A helical minibinder against rubrerythrin

The starting design is a 66-residue minibinder that lays its first helix across rubrerythrin from Candidatus Competibacteraceae, with support from its second helix.

Target sequence: MTTLVTLEELLAYAQTMEEEAVERYQELTDLMEVHHQKEIAQLFRTMAQIESKHVDKVAGLAADRDLPHLAPWEHQWLDADSPESVPIGQERYQMSPQQALLLVLGCEERARDFYQSVVDSSPDPAIRQMAAEFAEEERQHAQLLRDWLARLPPDAGKKAGRVDLDEPLAQD

Starting design: SREYEIEMNRLENQLADSLLQIIVLKEMMRTAGGETRARMEAEVAALRERVAELQRQIAELEAAHQ

Computed backbone of the complex, before any changes:
């Protein structure tokens, strides 16, 4: 384990997070389209496009570098947010637009928090500057998602529920 | 036609179920490690192949209905 993030580790984290974000937004786009949620599907499609450009940007910054492979357990300091706090409906394994927005908002905030931790801890001004730029991008994405979440109609008939993320499809 | 609507609904339900499973598994993988995480990764990979196949079938059904 490293106590300080190197440039190569920062770029490896960014690459992983941006690639996962593209996939997540594409999956949510497709899910919202199947449920005929056209406005939210278009938002997520746009976000997937934005994150894909970030993938290209990070790939450019990583050119000529040998990036480490980051194992998922090396991100343990990012586990502050519990998946059980995401309100996802369970009765038909459906995800409302509100639940989808809360899911991706959590992902954007976790990424911002990681980059901010690099800003706060790195002795290297170049690393701090790059992480600050990444953190600002995540902050802007989070704010856009919060604005959309605030514009959703109140759902008095919505079943209040949490996604049961403690029961994976296959255990053991 | 009704036959188109029945088959499209069947495919779309299977697609939505597969997509939701991917999304849920990936959230659970954030806190999973070792063998449990490896199983979830394999499930996600299999579900992605199923999603791609379902999407292809939907596109073919749409094209045939046009």

On the binder's first helix, Leu15, Leu19, Ile22 and Ile23 rest against a target helix bearing Glu27, Leu28, Asp30, Leu31 and Val34, while binder Leu20 meets the target loop from Tyr93 to Met95. Binder Lys26 and Arg48 pair with target Glu23 and Glu27, and the binder's own Glu27 pairs with target Arg110. Every structure, gain, loss and tie described here is computed rather than measured.

1. Isoleucine in place of binder Val24 and valine in place of Glu27, versus the starting design: a large advantage in predicted binding to the start, which remains the current lead. Val24 has no stable contact, but binder Glu27 lies against target Leu103 and forms a salt bridge with Arg110. The variant cannot be placed reliably on the target. Losing the acid is a plausible cause, though the substitutions are not tested separately.

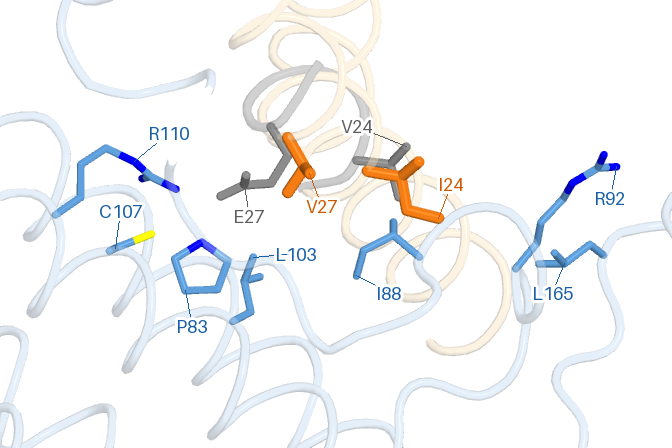
Valine in place of binder Glu27 and isoleucine in place of Val24, with target Ile88, Leu103 and Arg110; old side chains are gray, new ones orange and target residues blue. Each close-up shows one of several predicted models, with close polar atoms joined by dashes; a bond that most other predictions lack is treated as absent in the text.

2. There is reason to expect that arginine in place of binder Gln21 makes binding much stronger. Neither side chain holds a steady target contact from this first-helix position, so local contacts do not explain the gain. The binder shifts, and its Arg37 comes to rest on target Trp73, which suggests an indirect effect. Arg21 is carried forward.

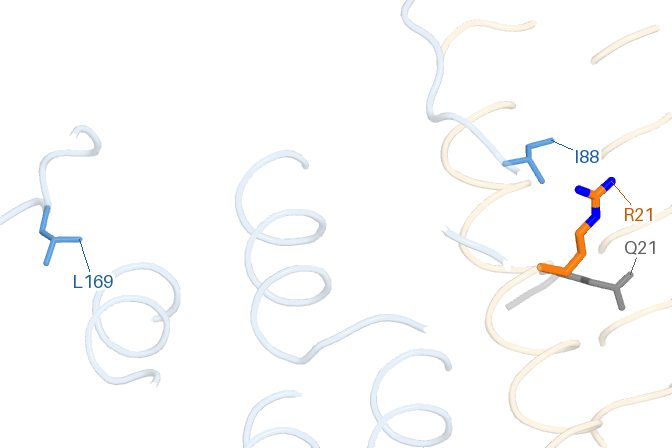
Arginine in place of binder Gln21, with target Ile88 and Leu169.

3. Swapping in arginine in place of binder Ile22 and glycine in place of Arg30 is predicted to leave a much weaker binder. Arg22 keeps the packing against target Glu27 and adds salt bridges to it and Glu23. Gly30, however, gives up the contact with target Arg110 and only grazes Glu74 and Leu78, while binder Arg37 leaves target Trp73. Lost packing and glycine's tendency to loosen helices may outweigh the new charge pairs. Neither substitution is kept.

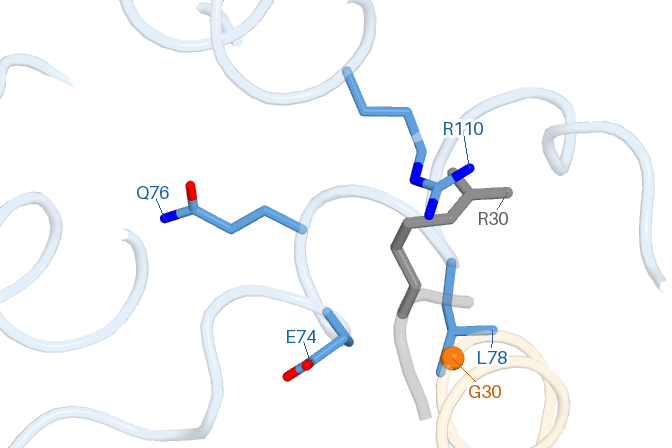
Glycine in place of binder Arg30, with target Glu74, Leu78 and Arg110.

4. With aspartate in place of binder Glu27 and tryptophan in place of Arg30, predicted recognition of the target is better. Asp27 preserves the salt bridge to target Arg110 and sits against Leu103. Where Arg30 holds a positive charge near target Arg110, Trp30 packs against that residue, Met17 and Trp73. Trading repulsion for a broad aromatic surface probably helps, although this round alone cannot divide the credit. Both substitutions join the current lead.

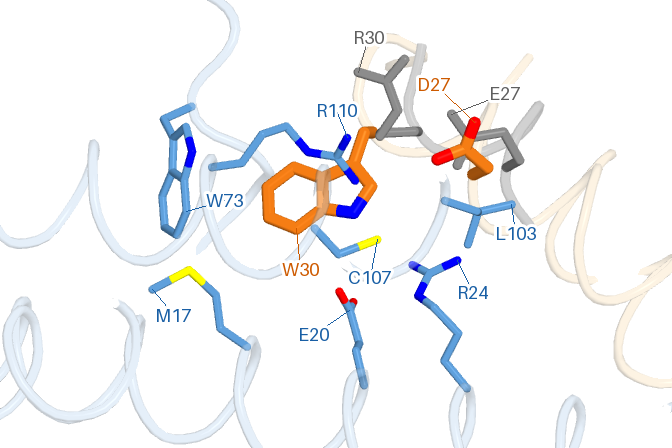
Tryptophan in place of binder Arg30 and aspartate in place of Glu27, with target Met17, Trp73, Leu103 and Arg110.

5. The variant with methionine in place of binder Lys26 and glutamate in place of Asp27 looks, as modelled, like a far worse binder than the current lead. It sits in a different pose, with Met26 brushing target Glu39 and binder Glu27 against target Leu152. The salt bridges these positions make to target Glu23, Glu27 and Arg110 are gone, suggesting that charge pairing helps locate the helix. The variant is dropped.

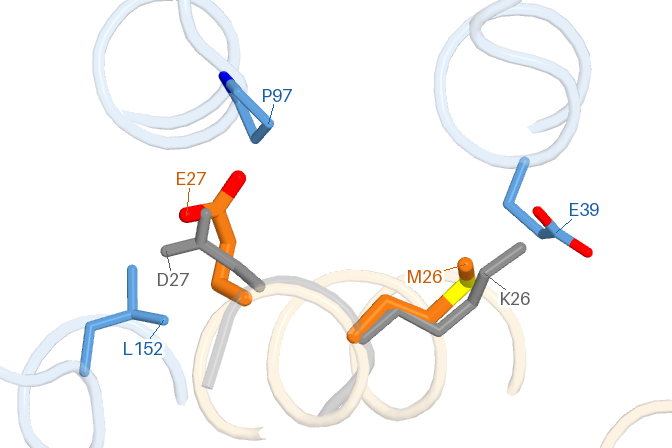
Methionine in place of binder Lys26 and glutamate in place of Asp27, with target Glu39, Pro97 and Leu152 and the old binder overlaid on the new pose.

6. For phenylalanine in place of binder Glu12 and methionine in place of Thr31, the computed call is weakened binding relative to the current lead. Phe12 turns a marginal contact with target Val34 into packing, and Met31, in the binder's loop, just reaches target Leu78. The binder also shifts, and its Val24 loses target Ile88, so the added hydrophobic bulk may cost fit elsewhere. Neither change is retained.

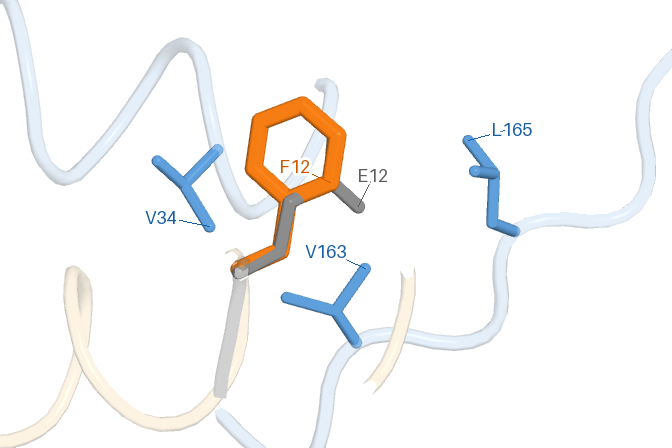
Phenylalanine in place of binder Glu12, with target Val34, Val163 and Leu165 and the old binder overlaid on the new pose.

7. Tyrosine in place of binder Asn13 and serine in place of Gly33, versus the current lead: the predicted binding advantage goes to the lead, which stands. Asn13, on the first helix, rests against target Tyr93, a contact the larger tyrosine fails to keep. Loop position 33 has no lasting contact either way. The lost packing could be responsible, as could removing a flexible glycine from the turn.

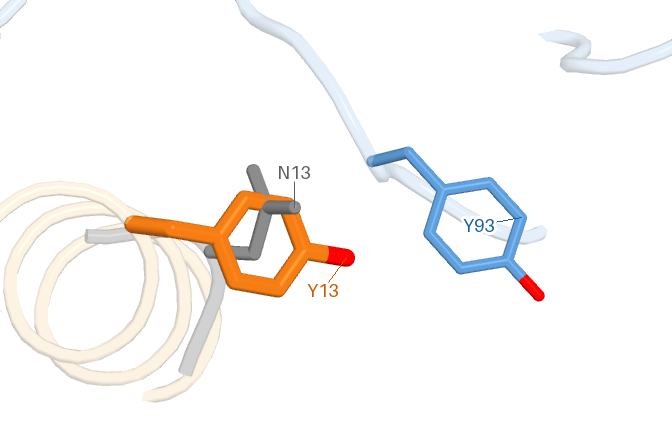
Tyrosine in place of binder Asn13, with target Tyr93.

8. Asparagine in place of binder Leu25 can be expected to make binding much weaker. Neither residue engages the target steadily, so the contacts offer no explanation. Asparagine is more polar and less suited to a helix than leucine, and the accompanying shift in pose may reflect a disturbance of the binder's own structure. Leu25 stays.

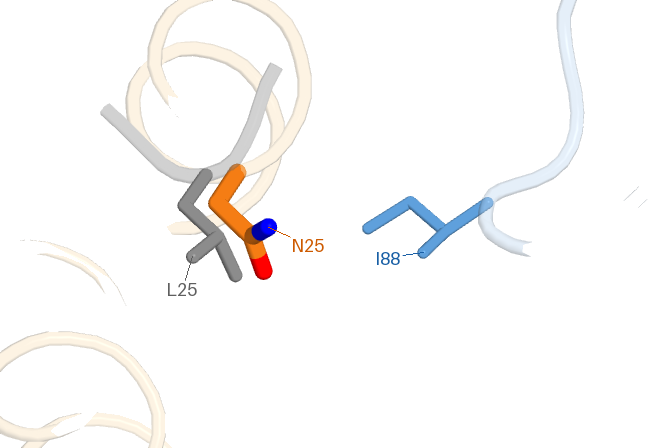
Asparagine in place of binder Leu25, with target Ile88.

9. Putting arginine in place of both binder Lys26 and Trp30 is predicted to leave a weaker binder. Arg26 maintains the salt bridges to target Glu23 and Glu27. Arg30 loses the packing on target Met17 and Trp73 and returns a positive charge beside Arg110, while binder Asp27 parts from target Leu103 and Arg110. Position 30 seems the likelier cause, though it is not changed alone. The current lead is unchanged.

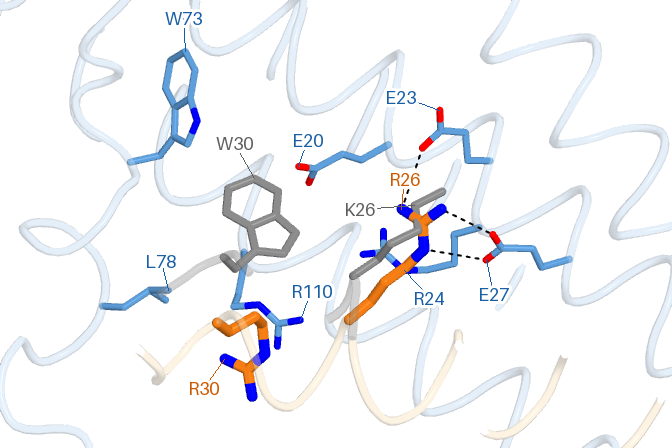
Arginine in place of binder Trp30 and Lys26, with target Glu23, Glu27, Trp73 and Arg110.

10. With alanine in place of binder Glu12 and methionine in place of Ile23, computed recognition of the target is far poorer. Glu12 only skims target Val34, whereas Ile23 nestles among target Glu27, Leu28, Leu31, Met95 and Leu103. No dependable pose emerges, and the variant is set aside. The longer, more flexible methionine may fit this largely hydrophobic patch badly, but the alanine could also contribute.

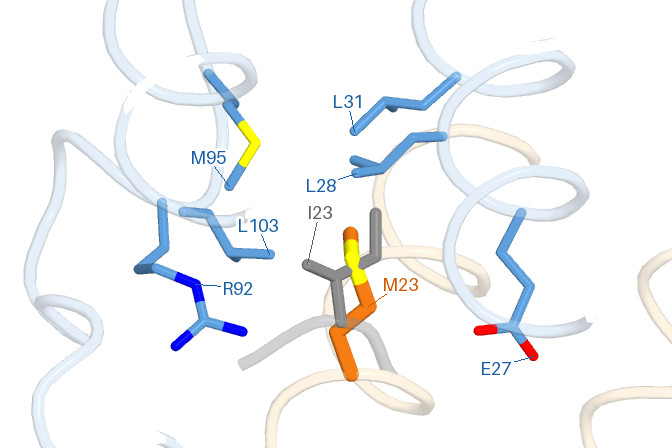
Methionine in place of binder Ile23, with target Leu28, Leu31, Met95 and Leu103.

11. The variant with leucine in place of binder Ile22 and lysine in place of Gln55 looks, in prediction, like a better binder than the current lead. Leu22 lies against target Glu27 as isoleucine does. On the second helix, Lys55 converts a hydrogen bond with target Asp30 into a salt bridge, although binder Arg48 loses its bridge to target Glu27. The new charge pair plausibly helps, but its effect is not separated from that of Leu22. Both are carried forward.

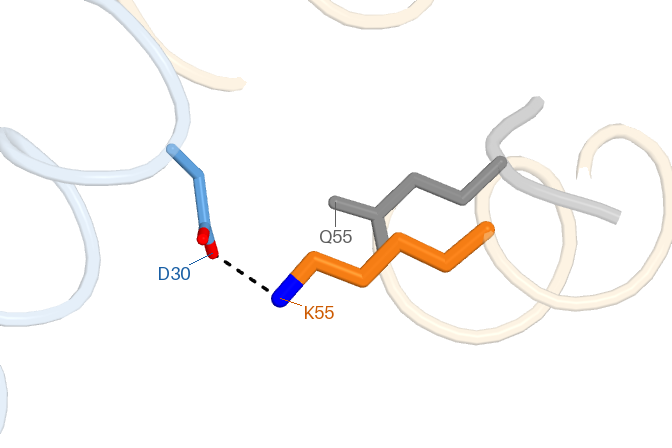
Lysine in place of binder Gln55, with target Asp30.

12. For alanine in place of binder Val24 and aspartate in place of Glu41, the predicted call is greatly weakened binding. Ala24 settles onto target Ile88, which valine only brushes, and second-helix position 41 stays at the fringe of target Trp73. Binder Met28 loses target Ile88 as binder Met29 gains target Trp73. This exchange does not readily explain so large a drop; aspartate's low helix propensity may contribute. Neither substitution is kept.

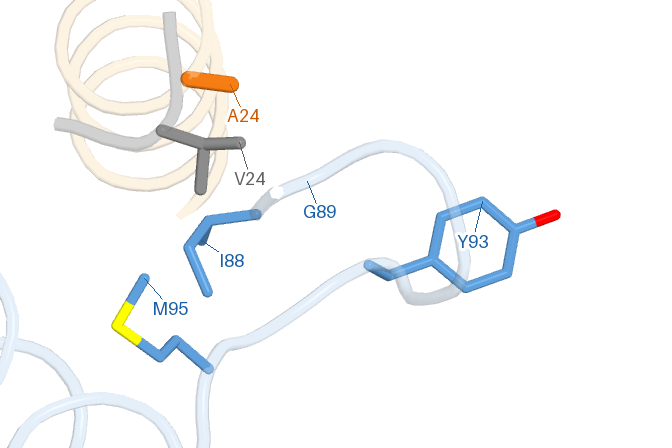
Alanine in place of binder Val24, with target Ile88, Tyr93 and Met95.

13. Phenylalanine in place of binder Leu19 and proline in place of Leu25, versus the current lead: a large advantage in computed binding to the lead. Leu19 fits against target Glu27, Asp30 and Leu31, while Leu25 lightly touches target Ile88. The variant has no trustworthy placement and is discarded. Proline probably disrupts the first helix, and the aromatic ring may also crowd the interface.

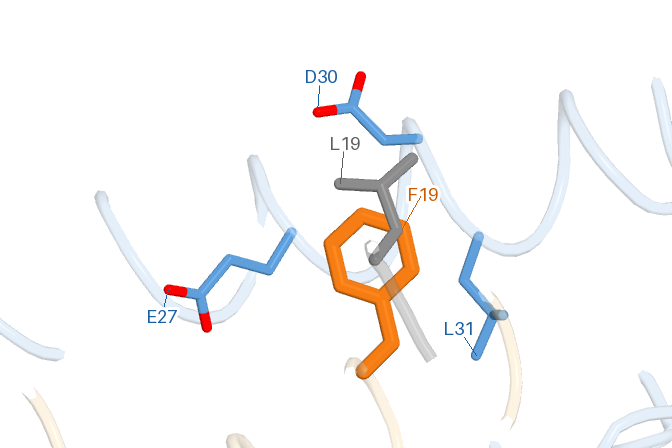
Phenylalanine in place of binder Leu19, with target Glu27, Asp30 and Leu31.

14. There is reason to expect that glutamate in place of binder Asp27 makes binding neither appreciably stronger nor weaker. Either acid reaches target Arg110, although a shift takes binder Ile23 off target Leu31 and binder Met28 off target Ile88. Side-chain length seems to matter little here, which points to Trp30 as the likelier source of the gain in round 4. The current lead keeps Asp27.

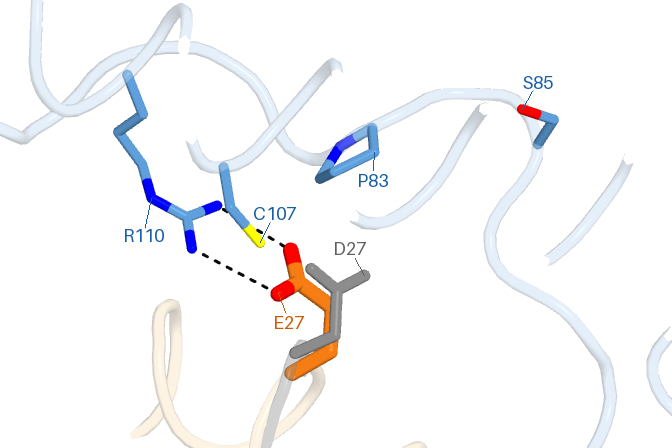
Glutamate in place of binder Asp27, with target Cys107 and Arg110.

15. Swapping in methionine in place of binder Lys26 and glutamate in place of Asp27, now on the lead from round 11, is predicted to leave a much weaker binder. This time the pose holds, as does the bridge to target Arg110. Met26, however, merely grazes target Glu20, Glu23 and Glu27, and a regained bridge from binder Arg48 to target Glu27 does not compensate. Since the glutamate alone is about neutral, the loss of Lys26 and its salt bridges is the likely cause. The variant is dropped.

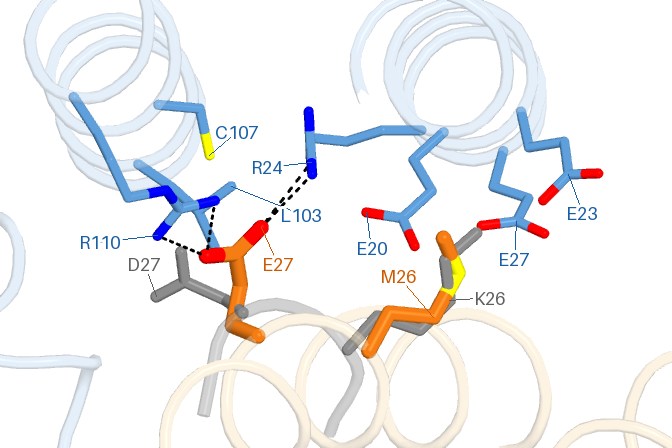
Methionine in place of binder Lys26 and glutamate in place of Asp27, with target Glu20, Glu23, Glu27 and Arg110.

16. With tyrosine in place of binder Ile23, modelled recognition of the target is far poorer. Isoleucine tucks against target Glu27, Leu28, Leu31 and Leu103, while the tyrosine variant cannot be positioned with confidence. Together with round 10, this suggests a site suited to a compact, branched side chain rather than a longer or bulkier one. Ile23 stays.

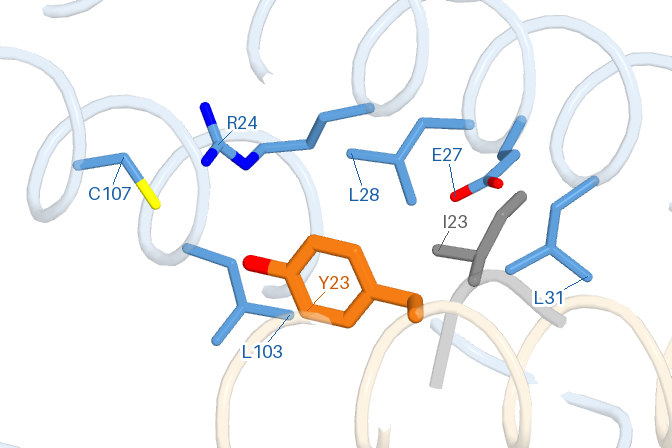
Tyrosine in place of binder Ile23, with target Glu27, Leu28, Leu31 and Leu103.

17. The variant with asparagine in place of binder Lys26 looks, as computed, like a much worse binder than the current lead. The salt bridges to target Glu23 and Glu27 give way to a faint contact with the latter. The shifted binder gains a backbone hydrogen bond between its Thr31 and target Ser82, evidently too little in return. Like methionine, asparagine lacks the positive charge this acidic patch appears to need. Lys26 is retained.

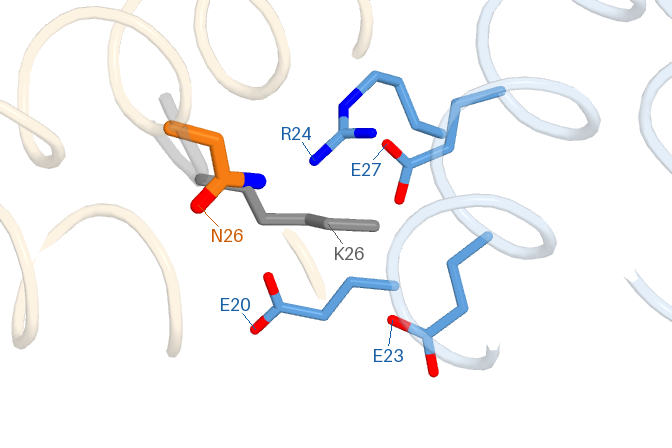
Asparagine in place of binder Lys26, with target Glu23 and Glu27.

The best design overall comes from round 11 and differs from the start by Arg21, Leu22, Asp27, Trp30 and Lys55. It is predicted to bind far better than the starting design, and its interface is modelled with confidence.

Final design: SREYEIEMNRLENQLADSLLRLIVLKDMMWTAGGETRARMEAEVAALRERVAELKRQIAELEAAHQ

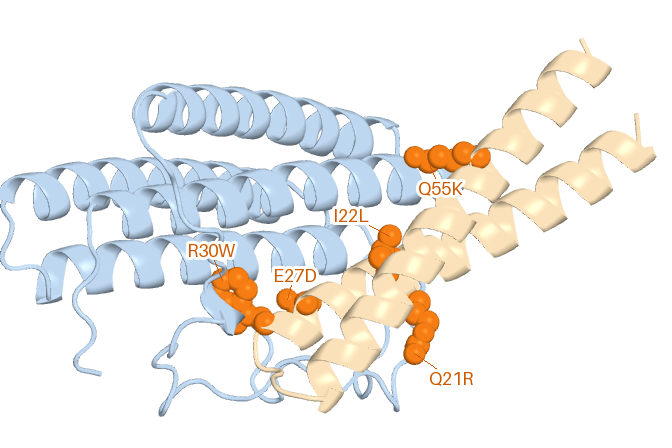
The whole final complex, with the target pale blue, the binder pale orange and side chains that differ from the start as orange spheres.

The predictions favor a hydrophobic face on the binder's first helix. Leu15, Leu19, Leu22 and Ile23 cover the target helix from Glu27 to Val34, while binder Leu20 meets target Tyr93 and Met95, and binder Met28 meets target Ile88. Tryptophan appears best among the residues tried at binder position 30, where it finally lies against target Pro72, Trp73 and Arg110. Binder Arg21 is also favored, for reasons its contacts do not reveal.

Around that face, the predictions favor matched charges: a long, positive side chain at binder position 26 for target Glu23 and Glu27, supported by binder Arg48; either acid at binder position 27 for target Arg110; and probably lysine at binder position 55 for target Asp30. On the binder, they argue against a neutral residue at 26, a larger one at 23 and asparagine at 25. Less directly, from paired substitutions, they also discourage a positive charge beside target Arg110 and glycine or proline within the first helix.